The target is a DUF6678 family protein from an unclassified Janthinobacterium, and the binder is a nanobody; residues in both are numbered sequentially along the chain shown.

Target sequence: MTASATHSLPQADAGGDDVKRKLRGHIARRNLAGGANDCKWNALLAFMRGQPDWAPSYRYGSVTGYVSRWDTEWDYHPPFPFLGVEWFDISLYSEEHVGMLLPKKIIDHGVWIVPELARIGFDFEVRDRVARIWGYLPRSYHDFPPAD

Starting nanobody sequence: DVQLVESGGGLVQPGGSLRLSCAASGRIDDRYVMGWFRQAPGKAREFVVAIYGVGVTVDAVSLEGRFTISRDNAKNTVYLQINSLRPEDTAVYYCASLIVGRDRSEYDPEDLDYWGQGTLVTVSS

Predicted complex (target, then binder):
């Protein structure tokens, strides 16, 4: 693959006019009210892209009803354009394998992630080991906390 | 990088239906857009239909909704359902992908990152 990729990492508004128009149509038909903007999403991206050692798993629900699988790649895989993100889940815990037949070590990354979500100003809630950020209102509690 | 392999082409009668598959060597739901293009004999490659990572679909207006894209993320496969087939739908059909959304058009074949080898659909007259 050659230089058809951008020279910089995509921002929250990456995407063409046609996909954005279709997403705005879904938002309007459902009478959704904005809960997050591109400035907040860009702050989240910058924060996670700046992590030197580990980044959490995430998934999202689109305004179209699509629910993604979990991913850990924060540079290119996030759901651009973020205009279409109804809710966004961040897994707050990781497990460290310490040896065969030994109990896994649980690491609570929420101690540093949750304060940053609050600083950015997201509308979010923590249930079990997951933080859900709402891109739109009313808040969807679909599969929250995630069954899997 | 992802490899794309189309299948399911063949000879069909007018008014019939056909489902094409595009098997990917990796995840397809983390791509900005996946799409189908086609090239009829002696013609330029043209956009047919696309599905974006966020689940939005867009189709070429001239095709009158006869072409439907879907995906099965567990199988890393994108599908093209072609209904009410006409002789003018005879073409080689290509699966394509754009990894990262940009300010450029995803309908222009020159802007896509990855392509399959194509599968031939022939509609008998």
């Amino acid at each position: 693959m050659t230089a058809s990729a951008t020279h910089s990492l995509p921002q929250a508004d990456a995407g063409g006019d046609d996909v954005k128009r279709k997403l705005r149509g879904h938002i309007a038909r459902r009478n959704l009210a904005g809960g997050a903007n591109d400035c907040k999403w860009n702050a989240l991206l910058a924060f996670m892209r700046g992590q030197p050692d580990w980044a959490p798993s995430y998934r999202y629900g689109s305004v179209t009803g699509y629910v993604s699988r979990w991913d850990t790649e924060w540079d290119y895989h996030p759901p651009f354009p973020f205009l279409g993100v109804e809710w966004f889940d961040i897994s707050l815990y990781s497990e460290e394998h310490v040896g065969m037949l030994l109990p896994k070590k649980i690491i609570d990354h929420g101690v540093w992630i949750v304060p940053e979500l609050a600083r950015i100003g997201f509308d979010f809630e923590v249930r079990d080991r997951v933080a859900r950020i709402w891109g739109y209102l009313p808040r969807s509690y679909h599969d929250f906390p995630p069954a899997d | 990088d992802v490899q794309l392999v189309e299948s399911g082409g063949g000879l069909v009668q007018p008014g019939g239906s056909l489902r094409l598959s595009c098997a990917a060597s990796g995840r397809i739901d983390d791509r900005y857009v996946m799409g189908w293009f086609r090239q009829a004999p002696g013609k330029a490659r043209e956009f047919v239909v696309a599905i974006y990572g966020v689940g939005v679909t867009v189709d070429a207006v001239s095709l009158e909704g006869r072409f439907t894209i879907s995906r099965d993320n567990a199988k890393n496969t994108v599908y093209l359902q072609i209904n009410s087939l006409r002789p003018e739908d005879t073409a080689v059909y290509y699966c394509a992908s754009l990894i990262v959304g940009r300010d450029r058009s995803e309908y222009d074949p020159e802007d896509l990152d990855y392509w399959g080898q194509g599968t031939l659909v022939t509609v008998s007259s």

Everything below, structures and outcomes alike, is computed: the predictions of binding come from a model's own scoring of the interface, and nothing here was measured.

The first trial made one substitution in CDR2 of the nanobody, V56→Y. The variant was predicted to bind much more weakly, so the starting sequence remained the working design. V56 had been packed against the target's V19, K22 and L23, a small aliphatic side chain among mostly aliphatic neighbors. With tyrosine there, the model could not settle on a placement of the nanobody it trusted, so there are no reliable new contacts to describe. A likely reason is size: the tyrosine ring is far bulkier than valine and may not fit in the same space.

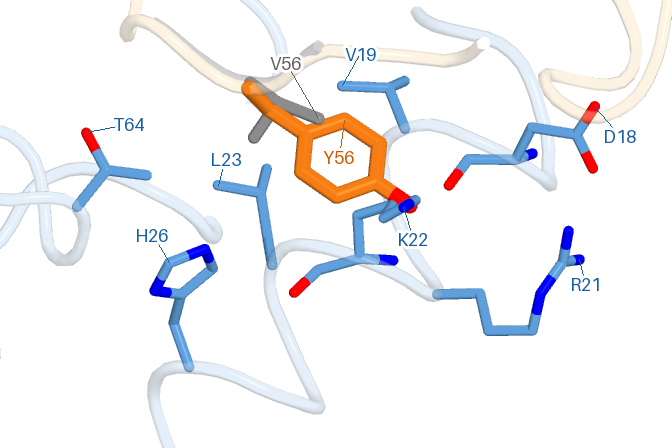
V56→Y, with the old side chain in gray, the new one in orange and target residues including V19, K22 and L23 in blue, the variant being laid onto the earlier design's pose. Dashes in these pictures mark polar contacts in a single prediction; some don't hold up in repeat predictions, and the text doesn't count them.

The next trial paired two CDR3 substitutions, V100→I and E106→L. Together they were predicted to bind more weakly, and neither was kept. In the working design V100 packed against the target's P10 and Y76, while E106 made only slight contact with G16. In the variant the nanobody was placed differently on the target: I100 sat against V111 and P115, and L106 packed against V111 and made a hydrogen bond to D108 through its backbone. Both changes add or expose greasy surface, which may have favored a different, more hydrophobic patch. The pair alone cannot say which substitution mattered more.

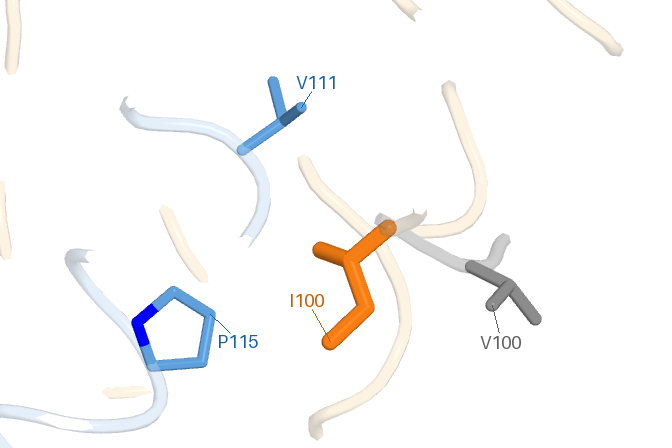
V100→I, with the old binder laid onto the new pose and the target's V111 and P115 drawn.

Another pair followed, Y32→R in CDR1 and Y107→F in CDR3. This variant too was predicted to bind more weakly, and the working design stood. Y32 had packed against the target's G15 and V19, and its side chain had hydrogen-bonded to the backbone of G16; R32 did little more than graze H77. Y107 had packed against D18 and hydrogen-bonded to it, whereas F107 held no steady contact. Phenylalanine lacks tyrosine's hydroxyl, which probably explains the missing hydrogen bond. The pose also shifted, and hydrogen bonds from D29 to Y66 and from D30 to H77 disappeared, while V58 exchanged its contact with K22 for D18 and V19. Since both tyrosines changed at once, the weaker prediction cannot be pinned on either.

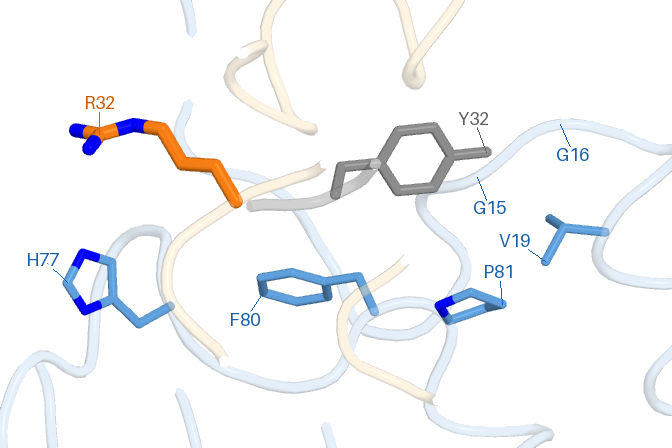
Y32→R, with target residues G15, G16, V19, H77, F80 and P81 drawn.

In CDR2, the next substitution was G53→P. The prediction was weaker binding, and glycine stayed. G53 had given the target's Y60 a hydrogen bond from its backbone. P53 lost that bond and only brushed Y60 and Y66. The shifted pose rearranged CDR1: D30 gained hydrogen bonds to Y66 and to the backbone of R69, and R31 packed against H77, but R27 lost its salt bridge with D71 and D29 its hydrogen bond to Y66. Proline is larger than glycine and may have needed room that this close approach to Y60 did not offer.

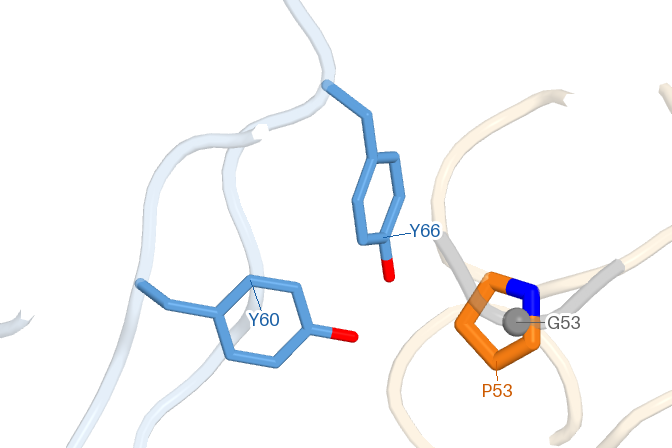
G53→P, with the target's Y60 and Y66 drawn.

One position along, the trial was V54→I. This variant was predicted to bind more tightly and became the working design, so I54 was carried forward. V54 had packed against the target's L23 and P79, with backbone hydrogen bonds to S62 and T64. I54 kept L23 and P79, added packing against S62 and G84, and retained the backbone bond to S62, though the one to T64 was no longer seen. Isoleucine is slightly larger than valine and just as greasy, so the gain plausibly came from filling this nonpolar spot more fully.

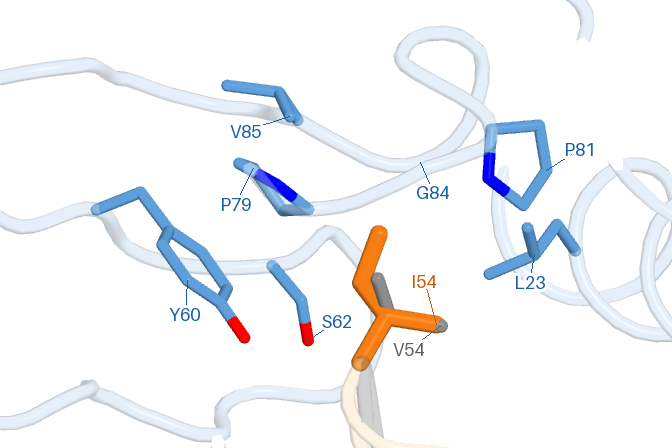
V54→I, with target residues L23, Y60, S62, P79, P81, G84 and V85 drawn.

The next trial returned to CDR3 with two neighboring substitutions, V100→I and G101→S. The pair was predicted to bind more weakly than the working design and was set aside. V100 had packed against the target's P10 and Y76; I100 kept P10 but exchanged Y76 for F80. G101 had lightly touched A14 and G15, and S101 touched only A14. The loss of the contact with Y76 may have contributed, but these are small differences, and the pair does not separate the two residues.

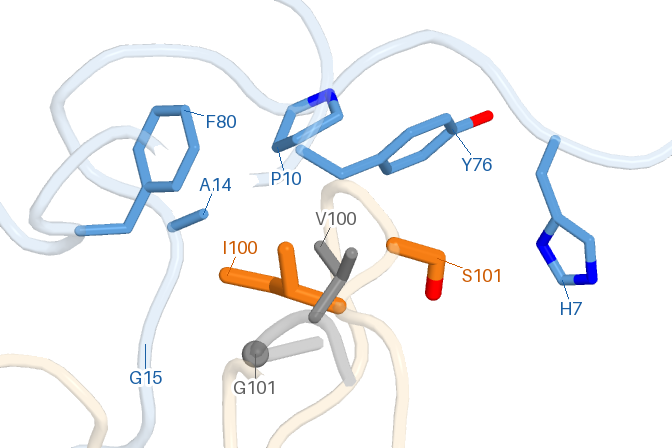
V100→I with G101→S, with target residues H7, P10, A14, G15, Y76 and F80 drawn.

V100→I was then tried by itself. Alone, it was predicted to bind much more weakly, and V100 stayed. This isolates the isoleucine as unfavorable in this design, without help from a change at position 101. Its local contacts do not look poor: I100 packed against the target's P10, A14 and F80, and Y52 gained packing against G15 and P81 plus a side-chain hydrogen bond to the backbone of G16. The losses came in CDR1, where R27 gave up its packing against R69 and its hydrogen bond to the backbone of W70, and D29 lost its salt bridge with R69. One inference is that the slightly larger side chain in CDR3 was accommodated at the expense of these polar and charged contacts.

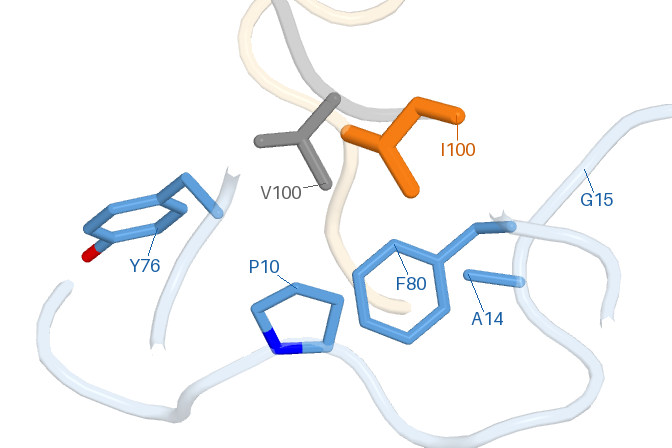
V100→I, with target residues P10, A14, G15, Y76 and F80 drawn.

Back in CDR2, the next trial combined Y52→E and G55→P. The prediction was much weaker binding, and both original residues were retained. Y52 had packed against the target's V19, and G55 had lain close to T64 and Y66 with little contact. The model gave no placement of the double variant that could be relied on. Glutamate replaces a large aromatic side chain with a charged one, a poor match for packing against a valine, but proline changed at the same time and the blame cannot be divided.

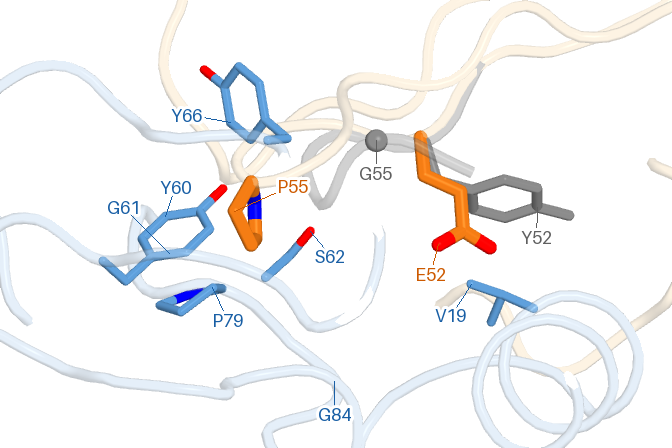
Y52→E with G55→P, laid onto the earlier design's pose, with target residues V19, Y60, G61, S62, Y66, P79 and G84 drawn.

The following substitution was V56→W. It was predicted to bind much more weakly, leaving V56 in the working design. At this stage V56 packed against the target's K22 and L23. The tryptophan variant yielded no dependable pose, as had the tyrosine variant at the same position. Both are large aromatics, so the simplest reading is that this site has little room for a side chain much bigger than valine.

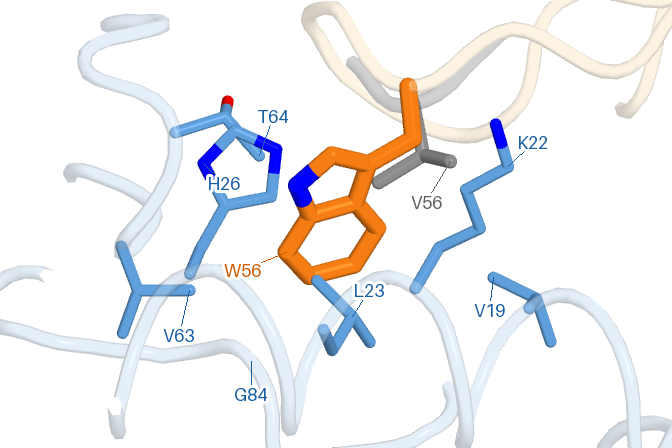
V56→W, laid onto the earlier design's pose, with target residues V19, K22, L23, H26, V63, T64 and G84 drawn.

Next came G55→W, also in CDR2. The outcome was a prediction of much weaker binding, and G55 was kept. Glycine here made only passing contact with the target's T64 and Y66, and with tryptophan the model lost its grip on where the nanobody sits. Glycine has no side chain and tryptophan has the largest, so crowding against the nearby target surface is a reasonable inference.

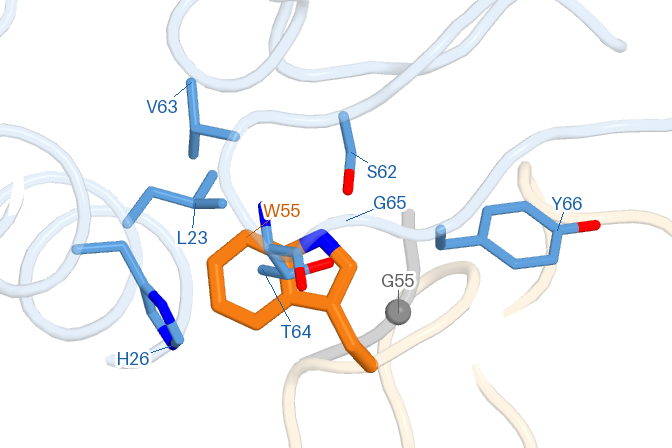
G55→W, laid onto the earlier design's pose, with target residues L23, H26, S62, V63, T64, G65 and Y66 drawn.

In CDR3, R102→P was tried. It was predicted to bind much more weakly, so R102 remained. The arginine had been only marginally in contact with the target's G15 and G16, and no trustworthy pose emerged with proline. So large a drop is not explained by such slight contacts; an effect on the shape of the loop itself is possible, but the contacts do not show it.

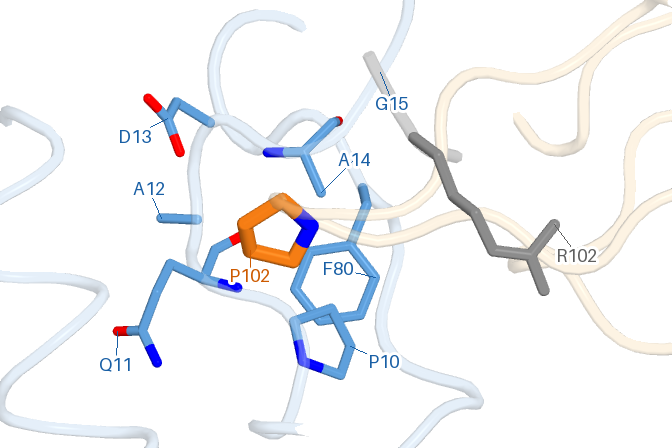
R102→P, laid onto the earlier design's pose, with target residues P10, Q11, A12, D13, A14, G15 and F80 drawn.

E106→L, another CDR3 substitution, was tested on its own. It was predicted to bind much more weakly, and E106 was retained. This leucine had appeared earlier beside I100; here, without that partner, it was still unfavorable. E106 only skimmed the target's G16, and the variant's placement was too uncertain to interpret. The substitution trades a negative charge for a greasy side chain, but the contacts do not show why that should cost so much.

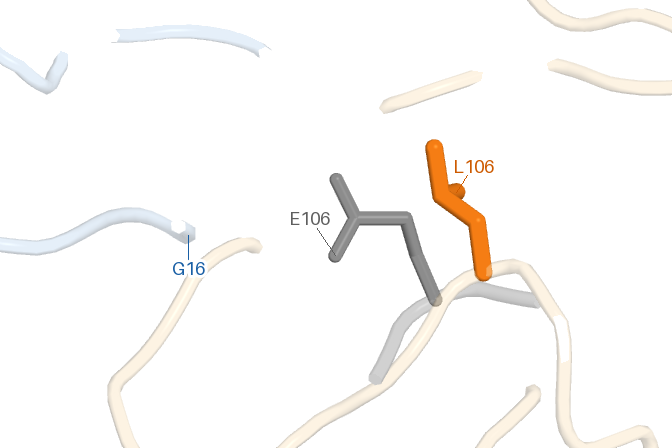
E106→L, laid onto the earlier design's pose, with the target's G16 drawn.

The next trial joined Y52→N in CDR2 with G101→S in CDR3. Predicted binding was much weaker, and the working design was unchanged. Y52 had packed against the target's V19, while G101 had brief contact with A14 and G15. No reliable pose was found for the pair. Asparagine is smaller and more polar than tyrosine and offers less surface for packing against V19, which may have contributed, though the serine changed alongside it.

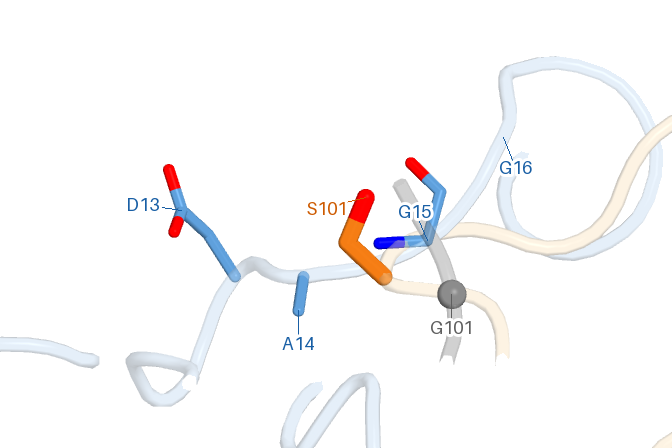
G101→S, laid onto the earlier design's pose, with target residues D13, A14, G15 and G16 drawn.

Then I54→T in CDR2 was combined with G101→A in CDR3. The double variant was predicted to bind much more weakly, and neither substitution was carried forward. I54 had packed against the target's L23, S62, P79 and G84, with its backbone hydrogen-bonded to S62. The model offered no pose firm enough to say what T54 or A101 touched. Threonine brings a polar hydroxyl into a largely greasy setting, a plausible cost, but this pairing does not isolate it.

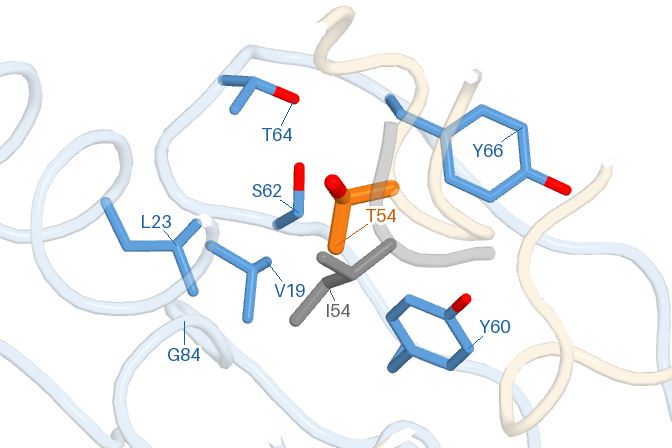
I54→T from the trial that also carried G101→A, laid onto the earlier design's pose, with target residues V19, L23, Y60, S62, T64, Y66 and G84 drawn.

I54→T was next made alone. It was predicted to bind much more weakly, so I54 stayed. The pose was again unreliable, and this time no second substitution could account for it. Threonine is close in size to valine, which this position had tolerated in the starting design, so polarity seems a likelier problem than size.

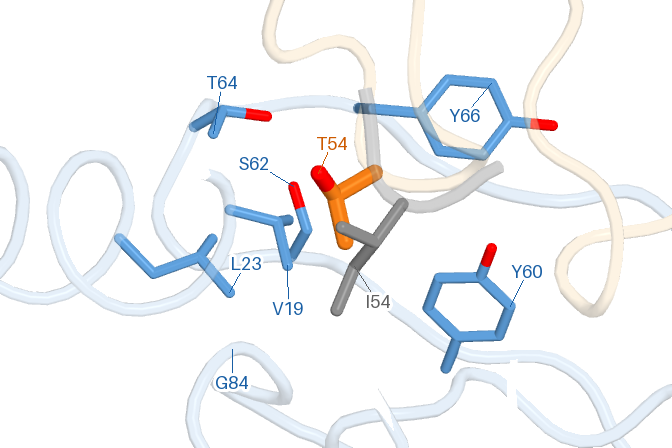
I54→T as a single substitution, laid onto the earlier design's pose, with target residues V19, L23, Y60, S62, T64, Y66 and G84 drawn.

The next substitution, L112→Y, lay near the end of CDR3. This variant was predicted to bind more tightly, and Y112 entered the working design. Neither L112 nor Y112 had a steady contact with the target, so any benefit must be indirect. The differences appeared in CDR1: D30 gained a hydrogen bond to the target's Y66 and packed against it, and R31 formed a salt bridge with D71. In exchange, D30 left H77, I54 lost G84 and V100 lost Y76. The new pairing of opposite charges between R31 and D71 may have helped, but how a change at position 112 would bring it about is not evident from the contacts.

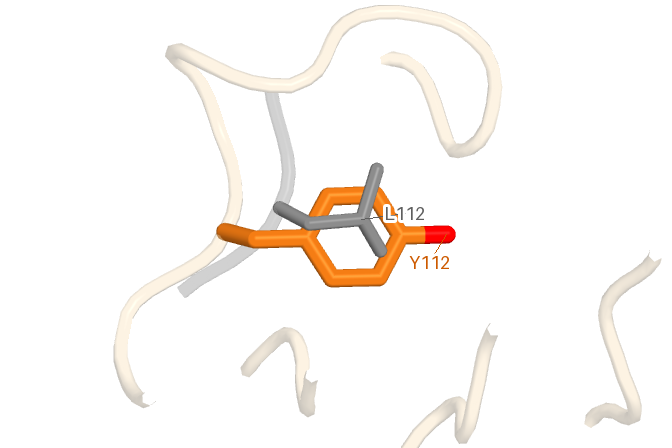
L112→Y, with no target residue close enough to be drawn.

Two substitutions came together in the next trial: D29→G in CDR1 and V58→I in CDR2. The pair was predicted to bind more tightly, and both were carried forward. D29 had formed a salt bridge with the target's R69, and G29 made no steady contact. V58 had packed against D18 and V19; I58 held both and added K22. Elsewhere, I54 regained G84 and packed against S62 but lost L23, R27 lost its salt bridge with D71, and D30 no longer packed against Y66. The larger aliphatic side chain at 58 could account for some of the gain through its wider packing. Because the two changes were never separated, it remains open whether losing D29 helped, did nothing or was merely outweighed.

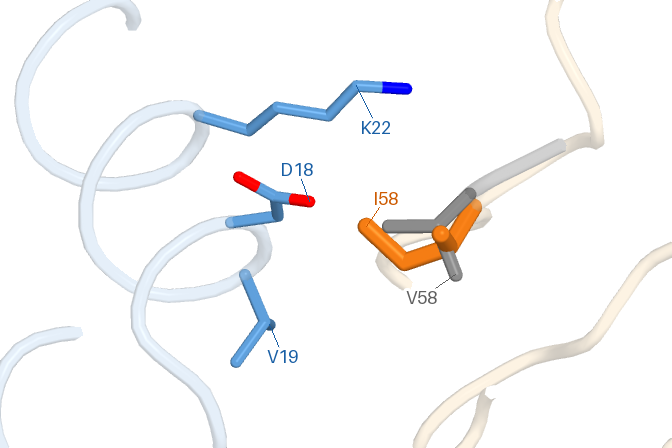
V58→I, with the target's D18, V19 and K22 drawn.

The trial after that was I54→A in CDR2. It was predicted to bind much more weakly, and I54 was kept. The isoleucine had packed against the target's S62, P79 and G84, with its backbone hydrogen-bonded to S62; with alanine the model found no placement worth trusting. Alanine is nonpolar but much smaller than isoleucine, so it probably leaves this spot underfilled.

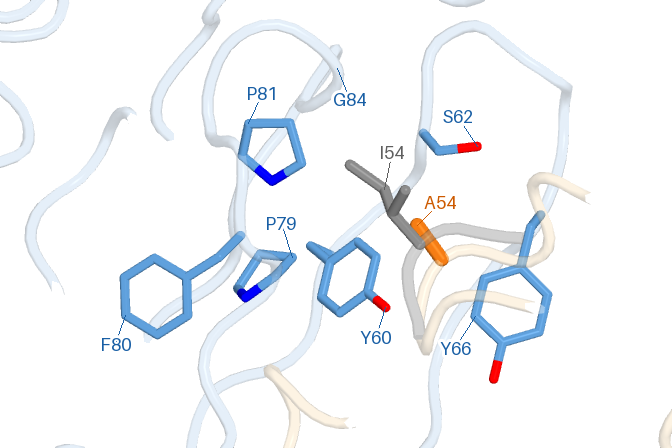
I54→A, laid onto the earlier design's pose, with target residues Y60, S62, Y66, P79, F80, P81 and G84 drawn.

That closed the run. The best design was the one carrying V54→I, L112→Y, D29→G and V58→I, and it was predicted to bind much more tightly than the starting nanobody, with an interface the model placed confidently.

Final nanobody sequence: DVQLVESGGGLVQPGGSLRLSCAASGRIGDRYVMGWFRQAPGKAREFVVAIYGIGVTIDAVSLEGRFTISRDNAKNTVYLQINSLRPEDTAVYYCASLIVGRDRSEYDPEDYDYWGQGTLVTVSS

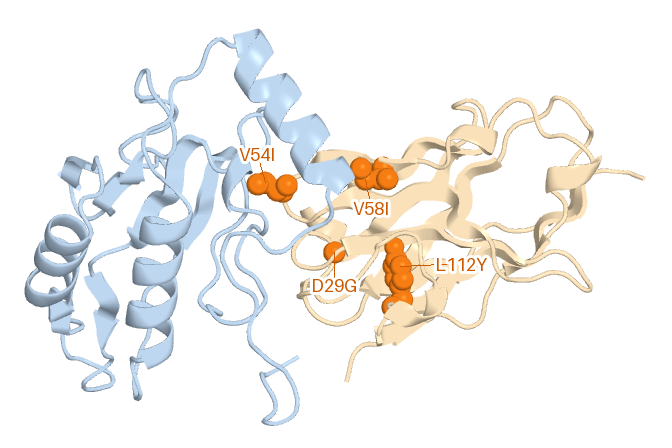
The whole final complex, with the target in pale blue, the binder in pale orange and the side chains that differ from the start as orange spheres.

What the predictions favor on this target is, first, a snug aliphatic CDR2. Position 54 does best with isoleucine, set against the target's S62, P79 and G84: valine served less well, alanine was probably too small and threonine probably too polar. Position 56, against V19, K22 and L23, favors valine, and both large aromatics tried there fared badly. Isoleucine at 58, against D18, V19 and K22, belongs to the best design, though its own contribution was never isolated.

The glycines of CDR2 are also worth keeping. G53 makes a backbone hydrogen bond to the target's Y60, and proline there was unfavorable. G55 sits close to the target, and tryptophan was strongly disfavored; proline was too, but only alongside a change at Y52.

CDR1 supplies charge and polarity for the target's R69, D71 and Y66. In the final model D30 forms a salt bridge with R69 and a hydrogen bond to Y66, while R31 forms a salt bridge with D71. An acid facing R69 and a base facing D71 is sound chemistry, although neither binder residue was itself varied. From the framework, N73 adds hydrogen bonds to Y66 and R69.

Tyrosines at 32, 52 and 107 are sensible to keep. Y52 packs against G15, V19 and P81, and Y107 packs against and hydrogen-bonds to D18. Every replacement at these positions came with a second change, so the case for each is suggestive only.

In CDR3, V100 should stay valine, since isoleucine was unfavorable alone and in both pairings. R102 and E106 are best left alone too, even though their contacts are slight and do not explain why. Serine and alanine at G101 appeared only in unfavorable combinations, which leaves that position unresolved. Finally, L112→Y is a reminder that a residue out of the target's reach can still alter the predicted interface, so looking only at direct contacts would miss some useful substitutions.